User: The target is an IPT/TIG domain-containing protein from Actinomycetes.

Target sequence: VSDTHISAVSPAGTGTVQVTVTTPGGTSNGLAFSHMAIPAVSAVIPGQGPLSGGNTVTLTGSDLTAATAVTFGATAAASFTVVSPTQITAVAPPGAAGPVWVTVTTPGGTSAPGASYFYVNAPVVTAITPVSGPLAGGNTVTVTGSHLIEALTVRFGTTAASFTSVSDVQLTAVAPPGAAGTVQLTVTTAGGTSVGVPYRYLAAPAITAVSPTQGPAAGGNTVTLTGSNLTEATAVAFGGTPVAFTVVSD

Starting nanobody, numbered sequentially like the target: QVQLVESGGGLVQPGGSLRLSCAASGSVYKRFLSGWYRQAPGKQRELVAHIYSSGSTKYADSVKGRFTISRDNAKNTVYLQMNSLKPEDTAVYYCNENVIIEYDPDTDPVVSENSWGQGTQVTVSS

Backbone model:
């Protein structure tokens, strides 16, 4: 303390009060001092996001107006904006997988844990089985990888597929209909979208001619099959009997 | 909207046990995180336990070894088994859920909801 400075510790209180100093010369004018309520955070929306952060969330709560900090666990938000006494917009910082408390600090104090935010791993797809199927879809594809239990969607190219999460390392999806060609199968969680793995839609083979249509009962004559989509043939059969074959063209 | 209803609170002697239930209703796309919190008179709300969609759990230090959180997905119900109760466990217990209620793959964003129940009183008499 000096002739121009006094250091004092505020008491508990509510609302705005007047601060005065009294000496043998009298009592000073008052200056306002506000006792601020402790802030509270009741929700964080979205409540989940990637480990890298950078996404925007909305915090709802009370007494948020003078916020000086927003914290996701031990890490300060990348940025935040106080929208109202009940709302803050924040940018999530990077974080490790798992939950953290989101807290707000004002001159009234730091909020108690009231809402959590979950950092979600991006999924990884390491394999799919089978790697191809019919244009009509409807077949089951087993997806193997990591962080799959939190899957929100599985896509074959741009088309969402129905799926069932089996474990963190496996899910099964039903291939949707698709056009011939290769698409990328991806899995998406709140933590991101996997690097695609290729899936091939194969048009059904068709044959339009067999030439010649006759041959000796002992076999041995060469027969040419004409048709479409023959390149990936795995078998040729006569009356159910498999034979050797060579694919000449599609 | 998800609706949460807690039950199972009551009066118990020190050293006793209680099992709290939180039944969830309403349409959800994916239940992500469920938890129990408590608030003693004059105190701020604090974490008791979380359980994640993976089955992983997290507990406050003050309850580790005494409380167990679990989930029954068929009943959409989260439980808190509280053993070896102490007077300092006296509080109103709230459940909380972080859920995804809608997901539109074409727009990519999820619609999330963070919901609270009305609370159930637990009193541990000295």

All structures and binding outcomes here are computer predictions, not measurements.

What happens with the nanobody swaps Phe32Pro, Ser53Tyr, Ser54Asp and Tyr103Lys together?

Reply: This candidate is predicted to bind far worse and has no reliable placement. In the parent sequence, Phe32 in CDR1 rests on target Gln48 and Glu150. In CDR2, Ser53 grazes target Glu150 and Ser54 meets Ile149, while Tyr103 in CDR3 lies against target Leu152 and Thr153. Losing two aromatic rings may be costly, but no swap can be singled out.

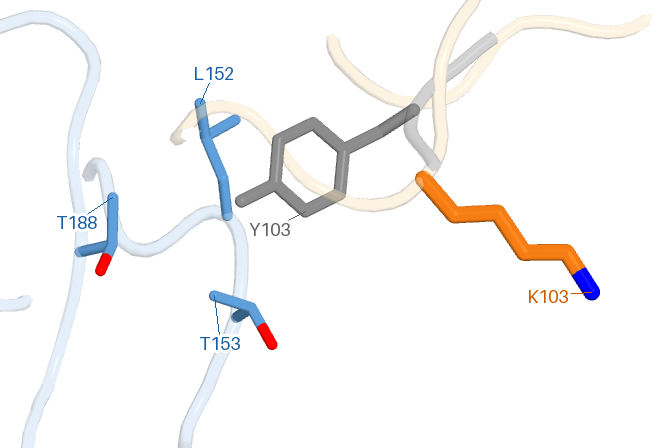
Tyr103Lys is overlaid on the parent's pose near target Leu152, Thr153 and Thr188, with the old side chain gray, the new one orange and target residues blue. The close-ups each come from a single predicted structure, whose polar contacts are dashed; the text follows the consensus of the predictions, so the two can differ.

User: What about Phe32Leu alone?

Reply: The modelled interface deteriorates, leaving the binding position uncertain. Leucine is still hydrophobic, but it probably cannot replace the flat ring against target Gln48 and Glu150.

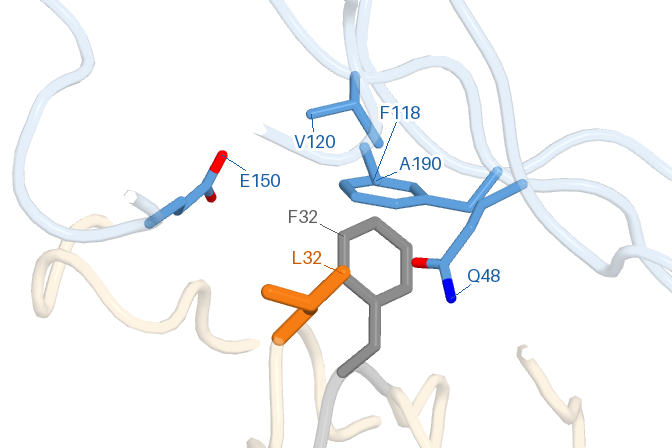
Phe32Leu is shown with target Gln48, Phe118, Val120 and Glu150.

User: And Phe32Glu?

Reply: It is predicted to diminish binding, with no dependable pose. The ring is lost, and a negative charge near target Glu150 may add repulsion.

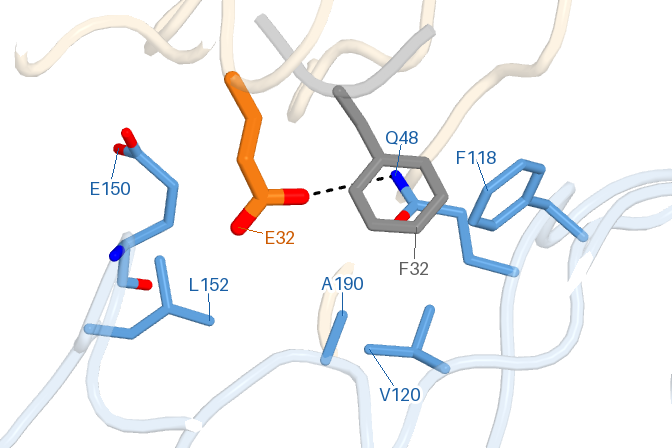
Phe32Glu appears beside target Gln48, Glu150 and Leu152.

User: How does Lys30Arg, also in CDR1, fare?

Reply: The candidate is predicted to bind worse. Lys30 only brushes target Glu150, Ala151, Leu152 and Ser165, and the arginine version finds no clear position. Both residues are positive, so shape may matter, though such light contacts do not explain the loss.

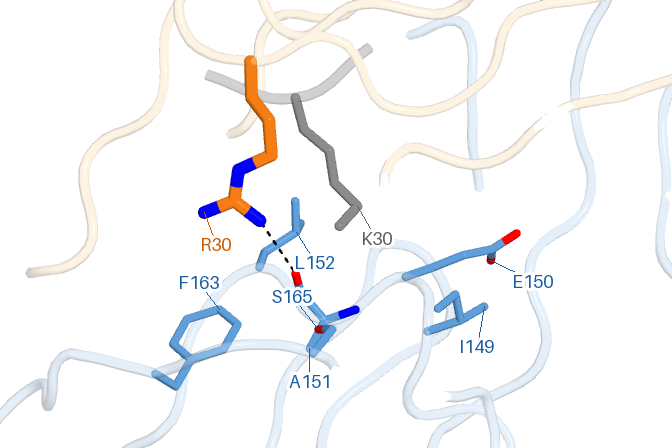
Lys30Arg is drawn with target Glu150, Ala151, Leu152 and Ser165.

User: What does Ile100Val do in CDR3?

Reply: The modelled interface deteriorates and the pose becomes doubtful. Ile100 sits against target Leu152, and valine, one carbon shorter, may not reach that hydrophobic partner as well.

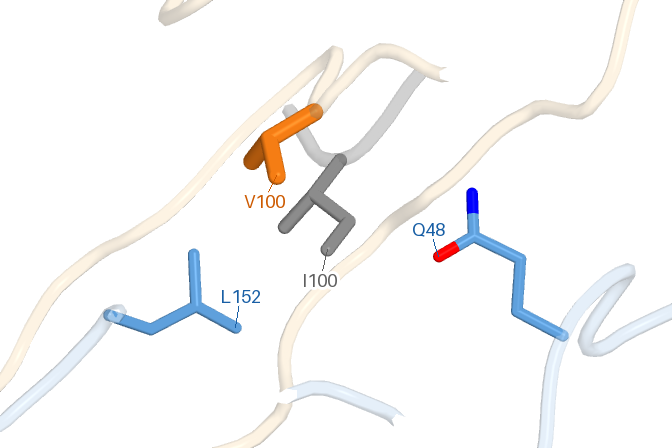
Ile100Val is shown near target Gln48 and Leu152.

User: And Lys30Gly?

Reply: This swap is predicted to diminish binding sharply, with no credible placement. Glycine removes the side chain and its charge beside target Glu150, and may loosen CDR1. Taken with the arginine result, this suggests that lysine's length and charge both suit the spot.

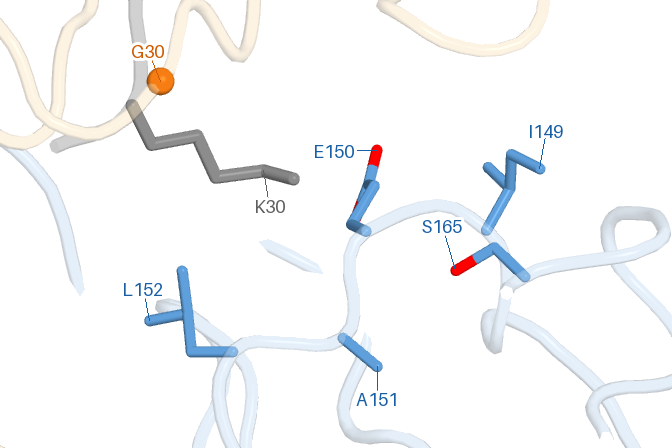
Lys30Gly appears with target Ile149, Glu150, Ala151 and Leu152.

User: How about Phe32Ile?

Reply: The candidate is predicted to bind much worse and lacks a trustworthy pose. Isoleucine branches close to the backbone and offers no ring to target Gln48 and Glu150. Like the leucine and glutamate results, this points to a need for a broad aromatic face.

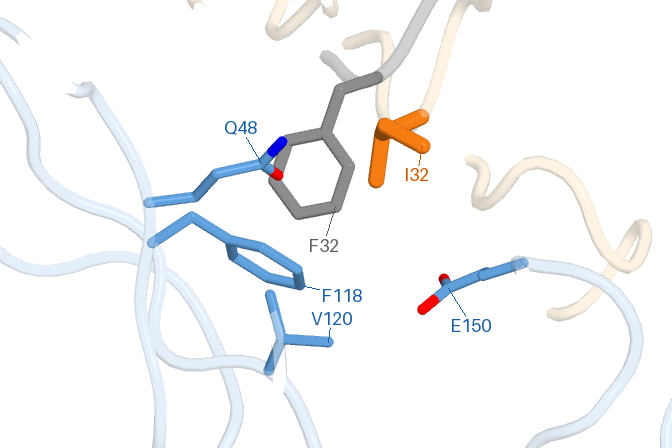
Phe32Ile is drawn among target Gln48, Phe118, Val120 and Glu150.

User: What comes of Ile101Thr in CDR3?

Reply: The modelled interface improves, and this becomes the parent sequence. Neither residue touches the target consistently, so the effect seems indirect. Elsewhere, binder Lys30 gains packing on target Leu152, binder Leu33 on Pro99, and binder Ser112 on Ile45. The smaller, more polar threonine may let the loop settle differently.

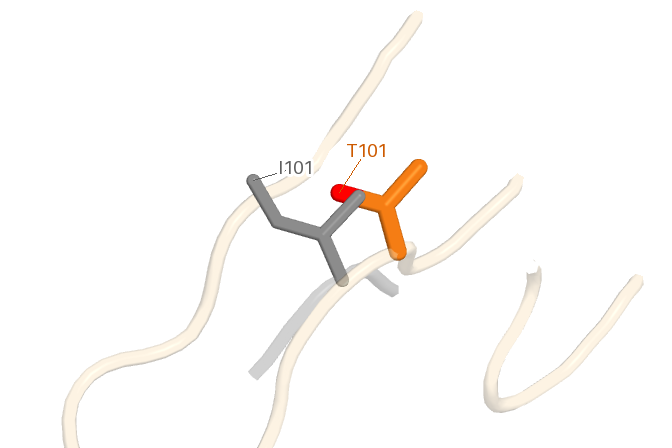
Ile101Thr is shown with no target residue close enough to draw.

User: What about combining Leu33Ser, Tyr52Val, Ser53Asn and Asn98Tyr?

Reply: Together they are predicted to diminish binding. Binder Leu33 lies on target Pro99 and Phe118, whereas serine only skims Phe118. Binder position 52 trades target Pro99 for Phe118, and position 53 loses its hydrogen bond to target Glu150.

In CDR3, Asn98 hydrogen-bonds to target Gly47, Gln48 and Ser116. Tyrosine packs on Gly47 and keeps only the bond to that residue's backbone. Binder Ile100 also loses packing on target Gln48, and binder Ser112 on Ile45 and Pro46. Any of these losses could contribute.

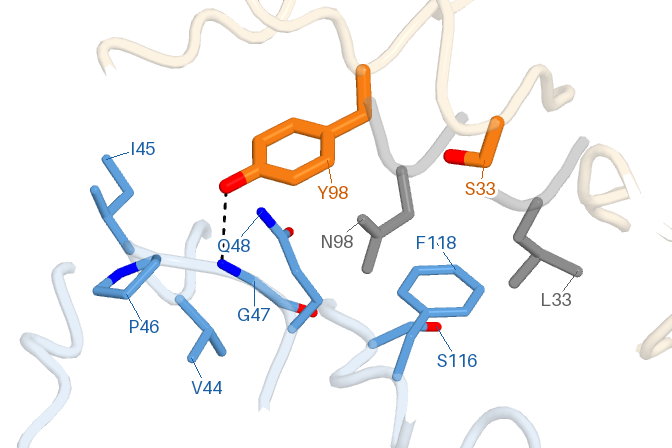
Asn98Tyr and Leu33Ser appear with target Gly47, Gln48, Ser116 and Phe118.

User: And Leu33Thr, Ser53Arg, Asn98Phe and Asp106Met together?

Reply: The modelled interface deteriorates severely, and no convincing pose emerges. Threonine offers less hydrophobic surface to target Pro99 and Phe118, arginine is much bulkier than the serine bonded to target Glu150, and phenylalanine cannot make Asn98's side-chain hydrogen bonds. Binder Asp106, in CDR3, has no lasting contact to lose. The individual effects cannot be separated.

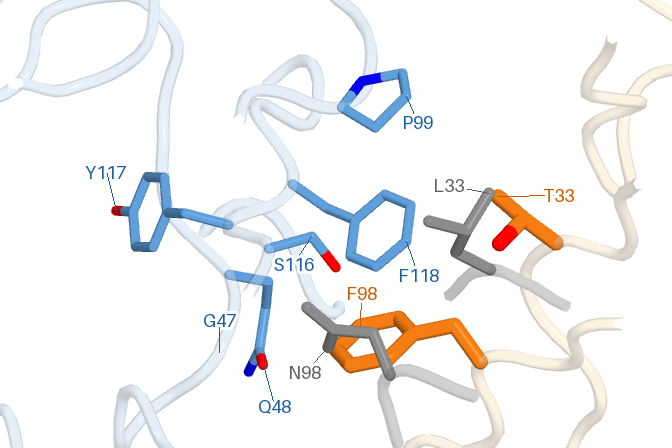
Asn98Phe and Leu33Thr are drawn with target Gly47, Gln48, Pro99, Ser116 and Phe118.

User: What does Ile100Met do?

Reply: It is predicted to boost binding, and it joins Thr101 in the parent sequence. Isoleucine now touches target Gln48 and Leu152, while methionine touches only Leu152. Binder His50 also loses packing on target Pro99, and binder Ser112 on Ile45, so the contacts do not account for the gain. Given valine's result, a longer, flexible side chain may simply fit Leu152 well.

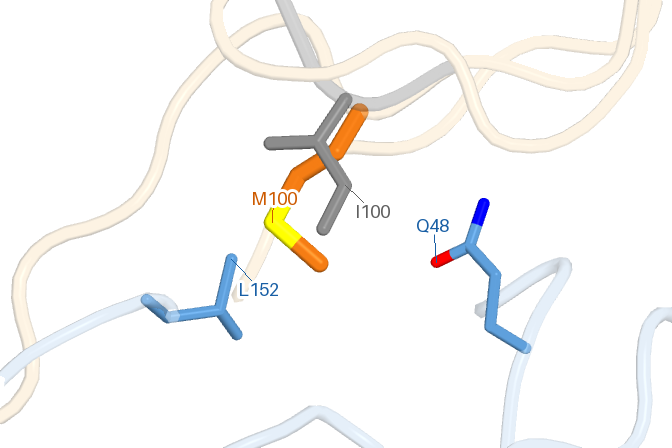
Ile100Met is shown beside target Gln48 and Leu152.

User: What happens with Asn98Gly?

Reply: This candidate is predicted to bind far worse, with its placement unresolved. Glycine has no amide side chain to hydrogen-bond with target Gly47, Gln48 and Ser116. This lone swap supports a role for asparagine that the tyrosine and phenylalanine combinations could only suggest.

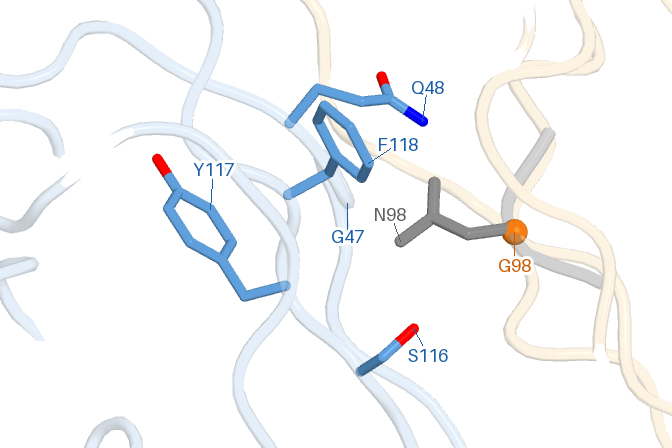
Asn98Gly is overlaid on the parent's pose near target Gly47, Gln48 and Ser116.

User: How do Phe32Trp, Met100Ile, Pro109Ile and Glu113Tyr fare together?

Reply: The modelled interface improves, making this the parent sequence. Phe32 at this stage contacts target Gln48, Phe118 and Val120; the larger tryptophan gives up Phe118 but adds Glu150 and Ala190. In CDR3, Glu113 has no persistent contact, whereas tyrosine lies on target Ala43 and Ile45 and bonds to Gln48 through its backbone. Binder position 100 stays on target Leu152, and position 109 makes no regular contact either way.

The pose also shifts. Binder Lys30 forms a salt bridge with target Glu150, binder Tyr37 meets Pro99, and binder Tyr52 meets Ile149. Binder Tyr29 lets go of target Leu152, and Lys30 loses its bond to the target's Ile149 backbone. The added aromatic surface plausibly helps, but no swap is tested alone.

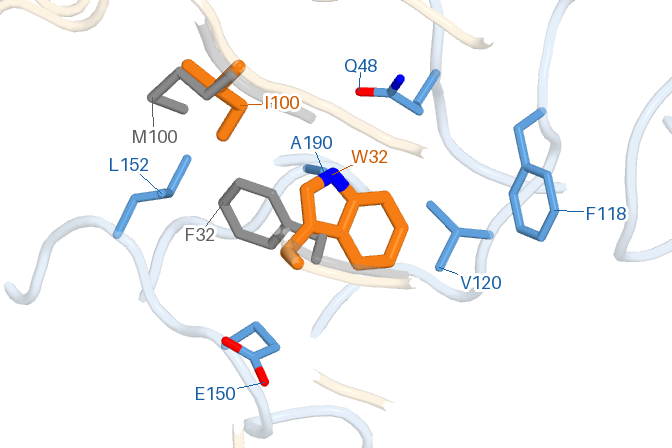
Phe32Trp and Met100Ile are shown with target Gln48, Val120, Glu150, Leu152 and Ala190, the old binder overlaid on the new pose.

User: What about Asp106Val?

Reply: Predicted binding is essentially unchanged, so the parent sequence stays. Both residues barely reach target Arg155, suggesting that the negative charge contributes little here.

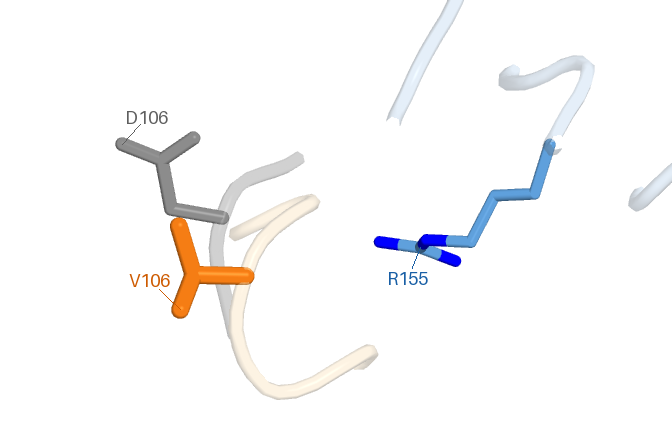
Asp106Val appears near target Arg155.

User: And Asp106Pro?

Reply: The modelled interface holds about level, and the swap is not kept. Proline also just grazes target Arg155. Binder Asn98 and Tyr113 lose their contacts with target Gln48 at no evident cost, so those particular contacts may be dispensable.

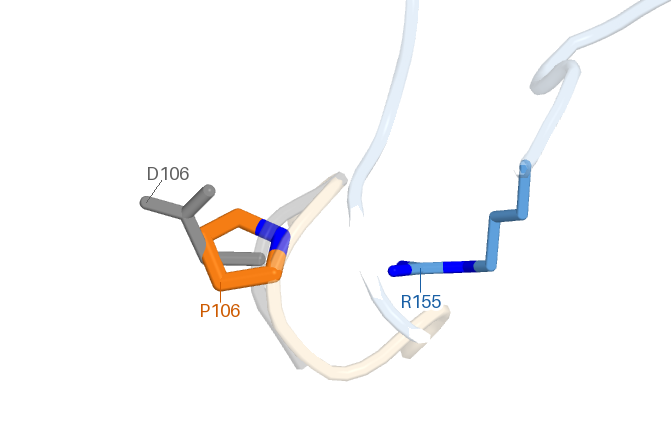
Asp106Pro is drawn beside target Arg155.

User: Which design comes out best overall?

Reply: The one carrying Phe32Trp, Ile101Thr, Pro109Ile and Glu113Tyr, with position 100 back to isoleucine. It is predicted to bind far better than the starting nanobody, and its interface is modelled with confidence.

Its sequence: QVQLVESGGGLVQPGGSLRLSCAASGSVYKRWLSGWYRQAPGKQRELVAHIYSSGSTKYADSVKGRFTISRDNAKNTVYLQMNSLKPEDTAVYYCNENVITEYDPDTDIVVSYNSWGQGTQVTVSS

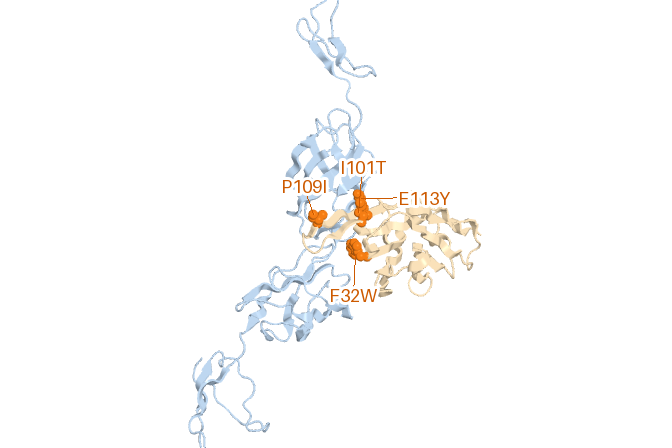
The final complex shows the target in pale blue, the binder in pale orange and the side chains that differ from the start as orange spheres.

User: What does this target want from a binder?

Reply: The predictions favor a large aromatic at binder position 32, against target Gln48, Val120, Glu150 and Ala190, and lysine at 30, paired with Glu150. They favor asparagine at 98 near target Gln48 and Phe118, and methionine or isoleucine at 100 on target Leu152. Threonine at 101 seems to help indirectly.

Other contacts are not tested individually. Binder Leu33 covers target Phe118, Tyr52 covers Ile149, Tyr103 covers Leu152, and Tyr113 covers Ala43 and Ile45. The binder's framework adds Tyr37 and Trp116 on target Pro99. Among polar contacts, binder Ser53 and Ser54 bond to target Glu150, Ser112 to Gly47 and Gln48, and Asn114 to Ser116, while binder Asp108 pairs with target Arg155.

Binder position 106 tolerates valine or proline. The predictions disfavor leucine, isoleucine or glutamate at 32, arginine or glycine at 30, valine at 100, and removing the asparagine side chain at 98.